The target was a DUF2750 domain-containing protein from Spartinivicinus.

Target sequence: MQSPLSDDLATIITWPRLKRYCYFFEEAVSTNQVWALFRENWAIEQSNGYHIFPLWPNEAFTTICAVKQWQNFNPIQFNIKTVLGELIPILDNNLWFPSIFQTPFDRGTIINTQLLKDDLLDLM

Starting nanobody: EVQLVESGGGLVQAGGSLRLSCAASGFLIRLFIMDWYRQAPGKQRVVVASISKEGSTDYSNSVKGRFTISRDNAKNTVYLQMNSLKPEDTAVYYCAAGSTGWIDDENFIYWGQGTQVTVSS

Folding the sequences together gives this model.
């Protein structure tokens, strides 16, 4: 059965969480793209008392996570200017925490918005 | 694979100098706070030097003025320059990576395997 991802991308989803974390920021800066899931409302998950806002480095990784409760959600792209100027204020106002590059098989790295901002700016 | 590998330890006479290196693979040190810890025989592991992502440094009182931590993000490597070494500095030295902004993974610290420093009288 063929994967919905290319062979290279299918390998990346098997990486340890820390490696996927660094890949996310490198890719986001290189492509000027950050992705999320949306249908009428943003895809939100609860984990250990936190509300989690998942972010992905490209559309393909986002699409494979549009499953179960997010089955009919659509990938939505931000550029970094929009992440910094619009998304981060939304996350802060709702007390939502970004989750960096989860896969169908492993959770993402959950961070505060200041670290999201800092790590994007460090690699720009 | 994620690794931190320390090198540069050895035997040195009191008053001497050593430079430790910590090479990281599988992640980018530029996104992390980097620490040097040491563990003397029969003692707990304690931090001796820390360097933030922005380059700000902090030192334990026992090494302040003698040790210098630095980072080279392009080489993905952290250094500890140890001058005016004393027998009390004898320990296994460990490199560690951490972050203050991670949720759910509080106290997230990656450790190296350590390098022995022995300072003889």
């Amino acid at each position: 059965m063929q994967s919905p991802l290319s062979d290279d991308l299918a390998t990346i989803i098997t990486w340890p969480r820390l490696k996927r974390y660094c890949y996310f920021f490198e890719e986001a800066v290189s492509t000027n793209q950050v992705w999320a899931l949306f249908r009428e409302n943003w895809a939100i998950e609860q984990s250990n008392g936190y509300h989690i806002f998942p972010l992905w480095p490209n559309e393909a990784f986002t699409t494979i996570c549009a499953v179960k409760q997010w089955q009919n959600f659509n990938p939505i792209q931000f550029n970094i200017k929009t992440v910094l100027g619009e998304l981060i204020p939304i996350l802060d106002n709702n007390l939502w925490f970004p989750s960096i590059f989860q896969t169908p098989f492993d959770r993402g790295t959950i961070i505060n918005t200041q670290l999201l901002k800092d790590d994007l700016l460090d690699l720009m | 694979e994620v690794q931190l590998v320390e090198s540069g330890g050895g035997l040195v006479q009191a008053g001497g100098s050593l430079r430790l290196s910590c090479a990281a693979s599988g992640f980018l040190i530029r996104l992390f706070i980097m620490d040097w810890y040491r563990q003397a025989p029969g003692k707990q592991r304690v931090v001796v030097a820390s360097i933030s992502k922005e380059g700000s440094t902090d030192y334990s009182n026992s090494v302040k003025g003698r040790f210098t931590i630095s980072r080279d993000n392009a080489k993905n490597t952290v250094y500890l320059q140890m001058n005016s070494l004393k027998p009390e500095d004898t320990a296994v030295y460990y490199c560690a990576a951490g972050s203050t902004g991670w949720i759910d993974d509080e106290n997230f610290i990656y450790w190296g395997q350590g390098t022995q420093v022995t300072v003889s009288s």

All structures and binding outcomes here were computed, and none was measured.

## Round 1

The swaps were p.Lys53Arg/p.Ile103Val (numbered sequentially along the chain). In CDR2, Lys53 formed a salt bridge with target Asp119. In CDR3, Ile103 lay against target Tyr50, Phe97, Ile110 and Ile111, with a backbone hydrogen bond to Ile110. The predicted call: far better, making this the baseline.

Arg53 bridged target Asp119 and Asp122, while Val103 kept the isoleucine's contacts and added target Asn112. Binder Arg30 gained a salt bridge to Asp122, though binder Val2, Leu31 and Asp105 lost target Leu18, Tyr21 and Arg107, respectively. Arginine's broad charged group plausibly suited the neighbouring carboxylates, but neither swap was tested alone.

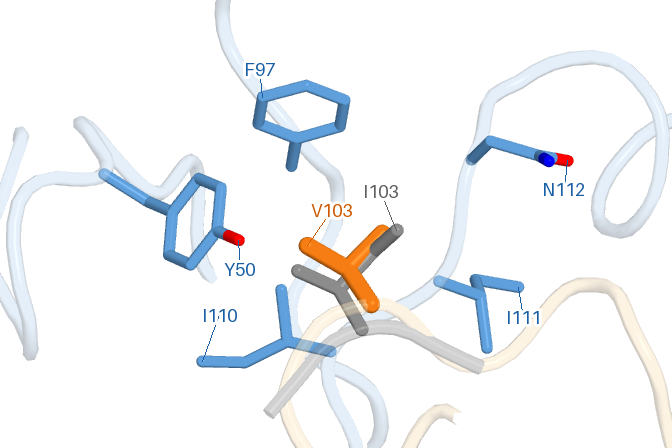
The p.Ile103Val swap, old side chain gray and new orange, with target Tyr50, Phe97, Ile110, Ile111 and Asn112 in blue. Each close-up shows one of several predicted models, with close polar atoms joined by dashes; only those that persist from model to model count as bonds in the text.

## Round 2

In p.Leu28Tyr/p.Arg53Leu, the CDR1 leucine touching target Cys22, Glu26 and Leu123 was replaced along with the bridging arginine. With these swaps, affinity was expected to fall sharply.

No reliable pose emerged. Leucine cannot form salt bridges, a likely cost beside the target's aspartates, while tyrosine's effect remained unclear.

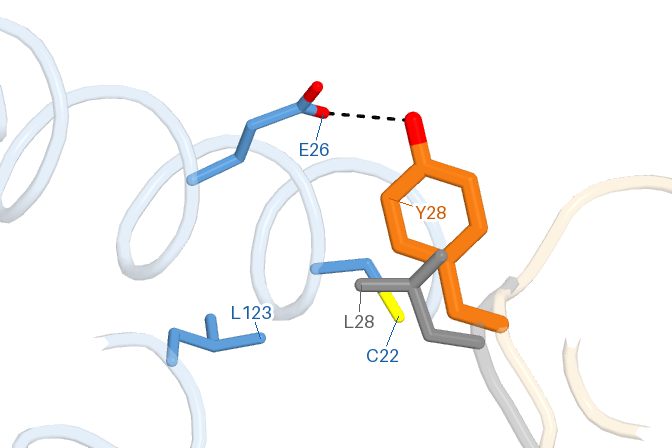
The p.Leu28Tyr swap with target Cys22, Glu26 and Leu123.

## Round 3

Next came p.Leu31Phe/p.Arg53Tyr. Leu31 in CDR1 rested on target Asp119 and Leu123, beside the acidic patch held by Arg53. This variant greatly underperformed the baseline in predicted binding.

Its placement was uncertain. The rings may have crowded the target helix, and tyrosine lacked arginine's charge.

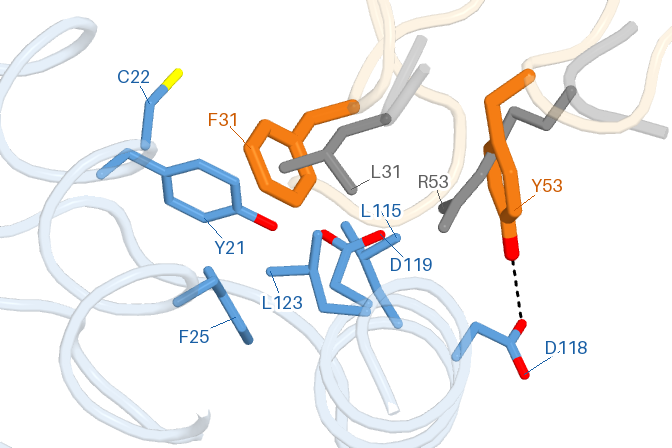
The p.Leu31Phe/p.Arg53Tyr swaps with target residues including Tyr21, Asp119 and Leu123.

## Round 4

The pair p.Phe32Lys/p.Arg53Tyr replaced a CDR1 ring lying on target Leu18 and the arginine bridging target Asp119 and Asp122. The computed call: much worse than the baseline.

The complex could not be modelled with confidence. Putting a charge against leucine while removing one from the acidic patch probably mismatched both surfaces.

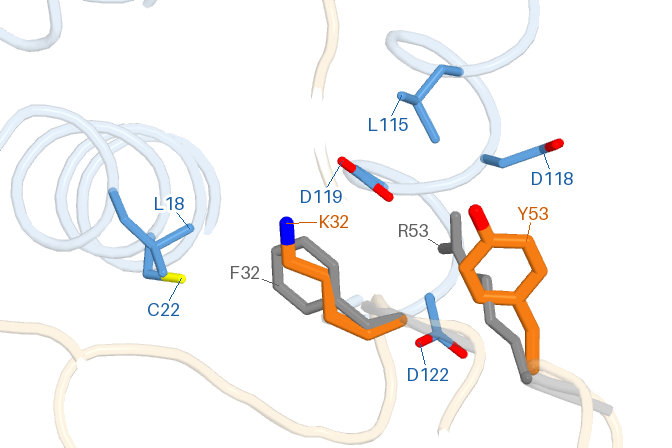
The p.Phe32Lys/p.Arg53Tyr swaps laid onto the baseline pose, with target residues including Leu18, Asp119 and Asp122.

## Round 5

With p.Arg53Pro/p.Val103Phe, the changes fell on the aspartates' partner and the valine beside target Tyr50 and Phe97. Affinity was predicted to drop steeply.

No dependable structure resulted. Proline removes the charge and restricts the backbone, and phenylalanine may have been too large for the hydrophobic patch.

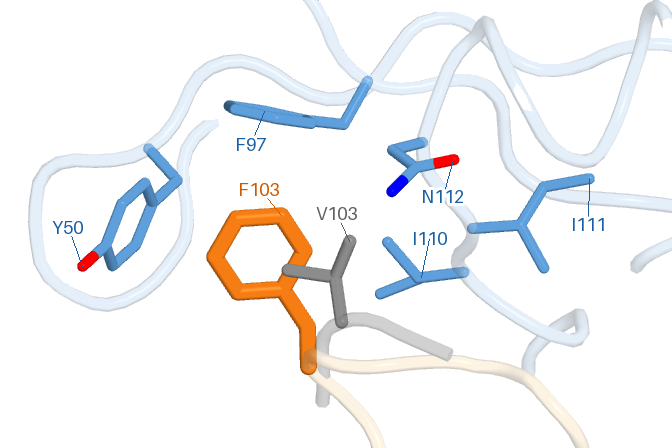
The p.Val103Phe swap with target Tyr50, Phe97, Ile110, Ile111 and Asn112.

## Round 6

The swaps p.Leu28Trp/p.Leu31Lys altered the CDR1 leucines that shared target Leu123. The resulting binder trailed the baseline by a wide margin in modelled binding.

Its pose was unresolved even with Arg53 intact. Lysine might have paired with target Asp119, but was perhaps a poor substitute for leucine's branched, nonpolar surface.

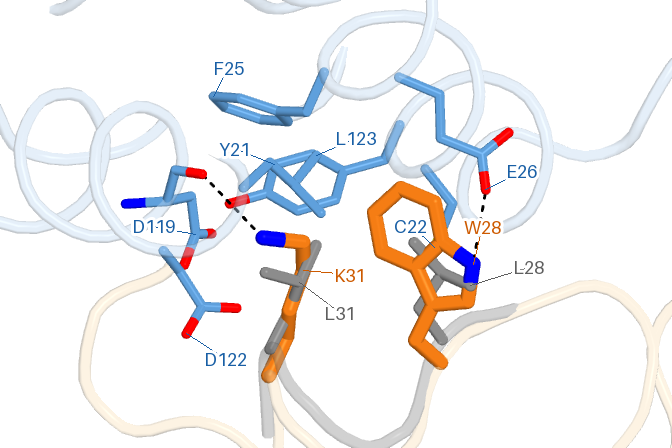
The p.Leu28Trp/p.Leu31Lys swaps with target residues including Cys22, Glu26, Asp119 and Leu123.

## Round 7

In CDR3, p.Asp104Ala/p.Phe108His changed an aspartate that paired with target Arg107 and touched Ile110, and a phenylalanine resting on target Leu18. The predicted call: far worse.

The new contacts could not be trusted. Alanine gave up the charge and histidine is more polar than phenylalanine, so either could have been responsible.

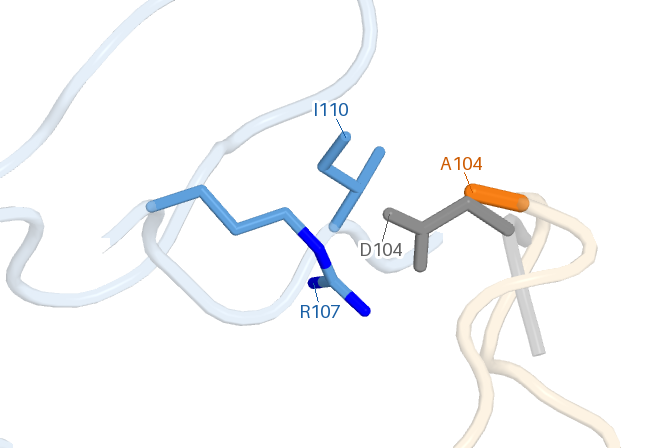
The p.Asp104Ala swap with target Arg107 and Ile110.

## Round 8

The pair p.Arg53Ser/p.Asp104Phe replaced the binder's partners for the target's acidic patch and Arg107. Computed affinity decreased greatly.

No convincing pose was found. Losing complementary charges in both CDR2 and CDR3 was a plausible cause.

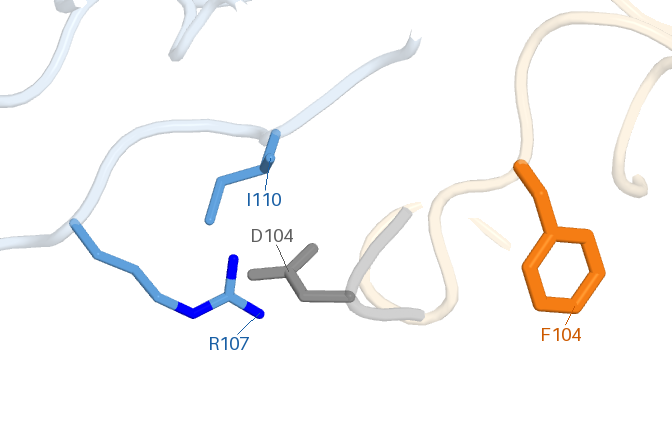
The p.Asp104Phe swap laid onto the baseline pose, with target Arg107 and Ile110.

## Round 9

For p.Phe27Tyr/p.Val103Ala, the old residues were a CDR1 ring on target Leu18 and the valine on the patch around target Phe97. This design fell well short of the baseline in predicted binding.

Its binding geometry was unclear. Alanine probably covered too little of the patch, although tyrosine's added hydroxyl may also have mattered.

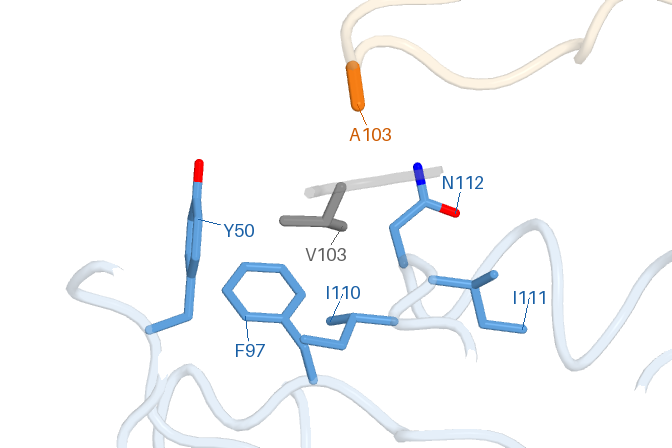
The p.Val103Ala swap laid onto the baseline pose, with target residues including Tyr50, Phe97 and Ile110.

## Round 10

Before p.Leu28Trp/p.Gly101Tyr, Leu28 touched target Cys22, Glu26 and Leu123, and Gly101 in CDR3 shared a backbone hydrogen bond with target Asn112. The modelled call: much worse.

Trp28 kept the leucine's contacts, reached target Phe25 and hydrogen-bonded to Glu26. Tyr101, however, lost the backbone bond and only grazed target Leu115. Binder Arg30 lost its hydrogen bond to the backbone of target Asp122, and binder Leu31 traded target Asp119 and Leu123 for Tyr21. The added bulk at either site may have shifted the binder, outweighing the local gains.

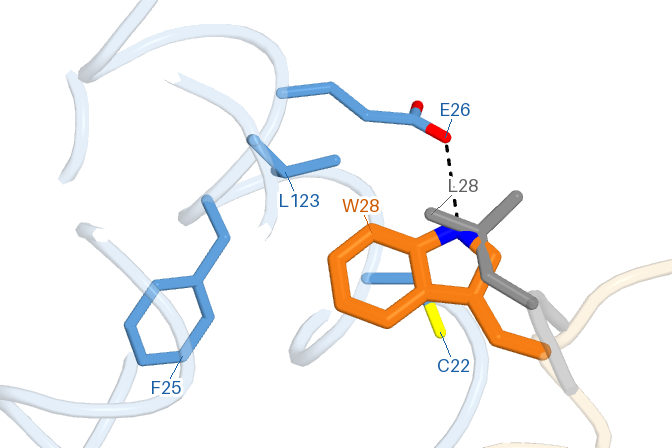
The p.Leu28Trp swap with target Cys22, Phe25, Glu26 and Leu123.

## Round 11

The swaps p.Leu31Lys/p.Arg53Lys put lysine at positions that both contacted target Asp119. Affinity was expected to be far below the baseline's.

The binder could not be placed reliably. Lys53 had formed a salt bridge in the starting design, so positive charge alone seemed insufficient: arginine's shape, leucine's packing or both probably counted.

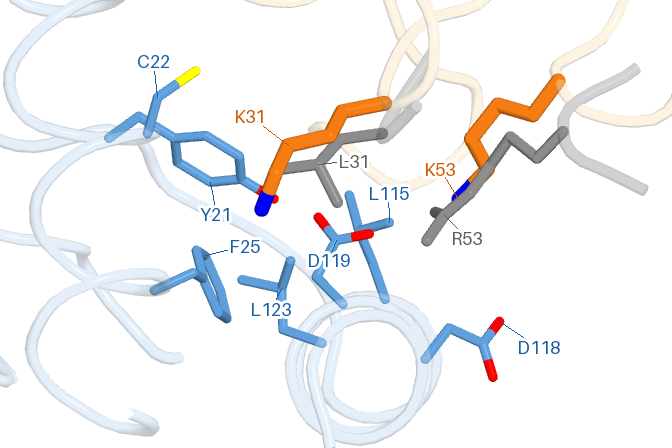
The p.Leu31Lys/p.Arg53Lys swaps with target residues including Asp118, Asp119 and Leu123.

## Round 12

With p.Arg53Glu/p.Gly101Asn, the arginine facing the target's aspartates and the glycine bonded to target Asn112 were exchanged. The variant heavily underperformed the baseline in computed binding.

No pose was credible. Glutamate would likely be repelled by the acidic patch, and asparagine may not have fitted glycine's space or backbone shape.

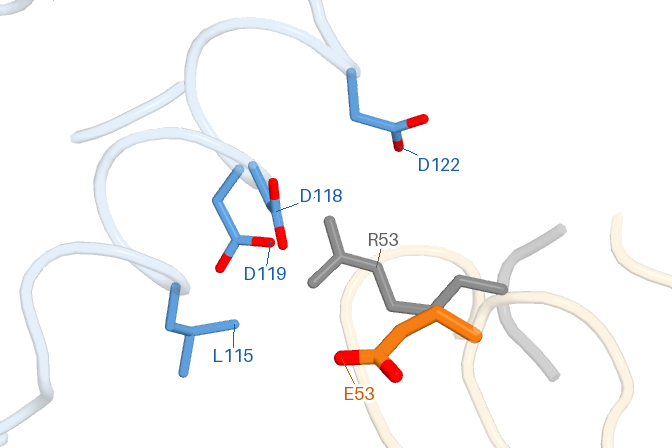
The p.Arg53Glu swap with target Leu115, Asp118, Asp119 and Asp122.

## Round 13

In CDR1, p.Gly26Ile/p.Phe32Val changed a glycine that just brushed target Lys19 and a ring covering target Leu18. The predicted call: far worse.

The arrangement of the complex stayed in doubt. Valine may have been too short to cover Leu18, or replacing glycine may have strained the loop.

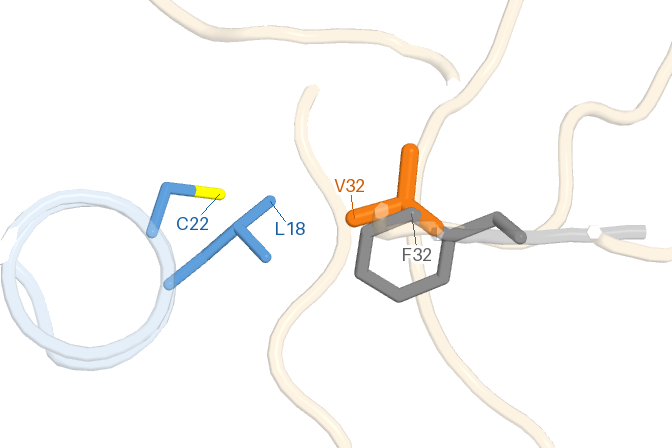
The p.Phe32Val swap with target Leu18 and Cys22.

## Round 14

The pair p.Leu31Ile/p.Asp104Thr altered the leucine on target Asp119 and Leu123 and the aspartate paired with target Arg107. Predicted affinity declined sharply.

There was no firm structure to inspect. Threonine lacks the charge for a salt bridge, and isoleucine's different branching may have disturbed packing.

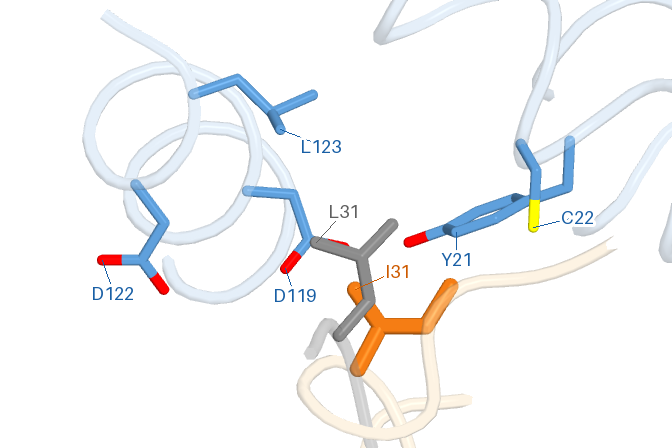
The p.Leu31Ile swap with target residues including Tyr21, Asp119 and Leu123.

## Round 15

In p.Val103Ile/p.Glu106Pro, the valine beside target Tyr50 and Phe97 reverted to isoleucine, and proline replaced a CDR3 glutamate with no consistent target contact. This binder outperformed the baseline in predicted binding and took its place.

Ile103 kept valine's contacts and Pro106 had no lasting partner, but binder Asp104 gained a salt bridge to target Arg17. Proline may have steadied the loop, or isoleucine filled the patch better; the contacts did not settle which.

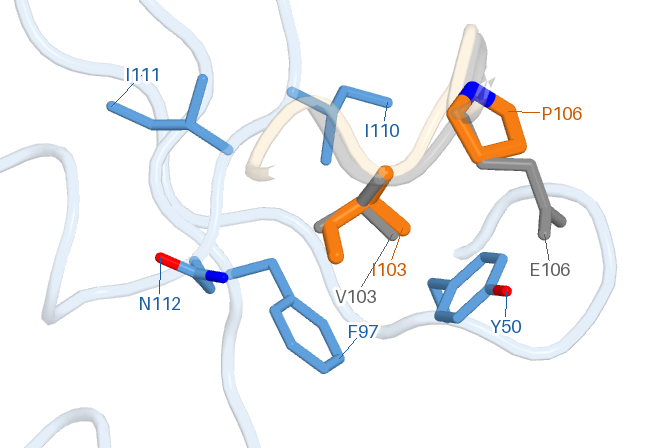
The p.Val103Ile/p.Glu106Pro swaps with target Tyr50, Phe97, Ile110, Ile111 and Asn112.

## The resulting design

The best design came from round 15. It differed from the start only by p.Lys53Arg/p.Glu106Pro and was predicted to bind far better, with a confidently modelled interface.

Final sequence: EVQLVESGGGLVQAGGSLRLSCAASGFLIRLFIMDWYRQAPGKQRVVVASISREGSTDYSNSVKGRFTISRDNAKNTVYLQMNSLKPEDTAVYYCAAGSTGWIDDPNFIYWGQGTQVTVSS

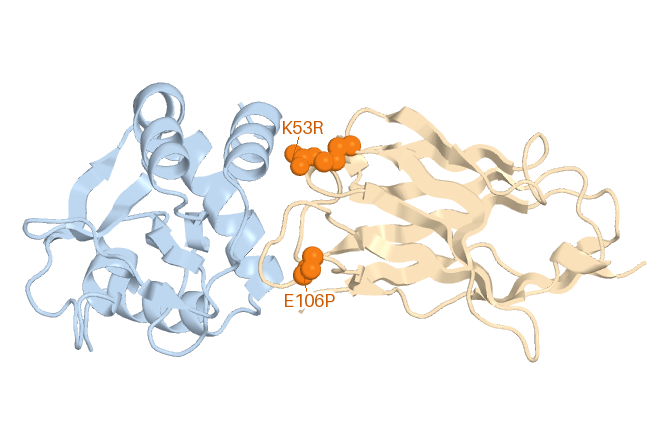
The whole final complex, target pale blue and binder pale orange, with the p.Lys53Arg/p.Glu106Pro side chains as orange spheres.

The predictions favored nonpolar packing supported by matched charges. Binder Phe27, Phe32, Trp102, Phe108 and Tyr110 gathered aromatic rings around target Leu18, and binder Leu28 and Leu31 covered target Leu123. Binder position 103 suited a branched aliphatic residue, isoleucine or valine, against target Tyr50 and Phe97. Its backbone and that of binder Gly101 bonded to target Ile110 and Asn112, respectively. The preferred charges were binder Arg53 facing target Asp119 and Asp122, and binder Asp104 facing target Arg17 and Arg107, with Pro106 accommodated nearby in CDR3.

Because every swap came paired, individual effects remained inferences. The predictions disfavored designs that removed those charges, replaced Gly101, put rings or lysine in place of the CDR1 leucines, made the rings around target Leu18 smaller or more polar, or gave position 103 a much larger or smaller side chain.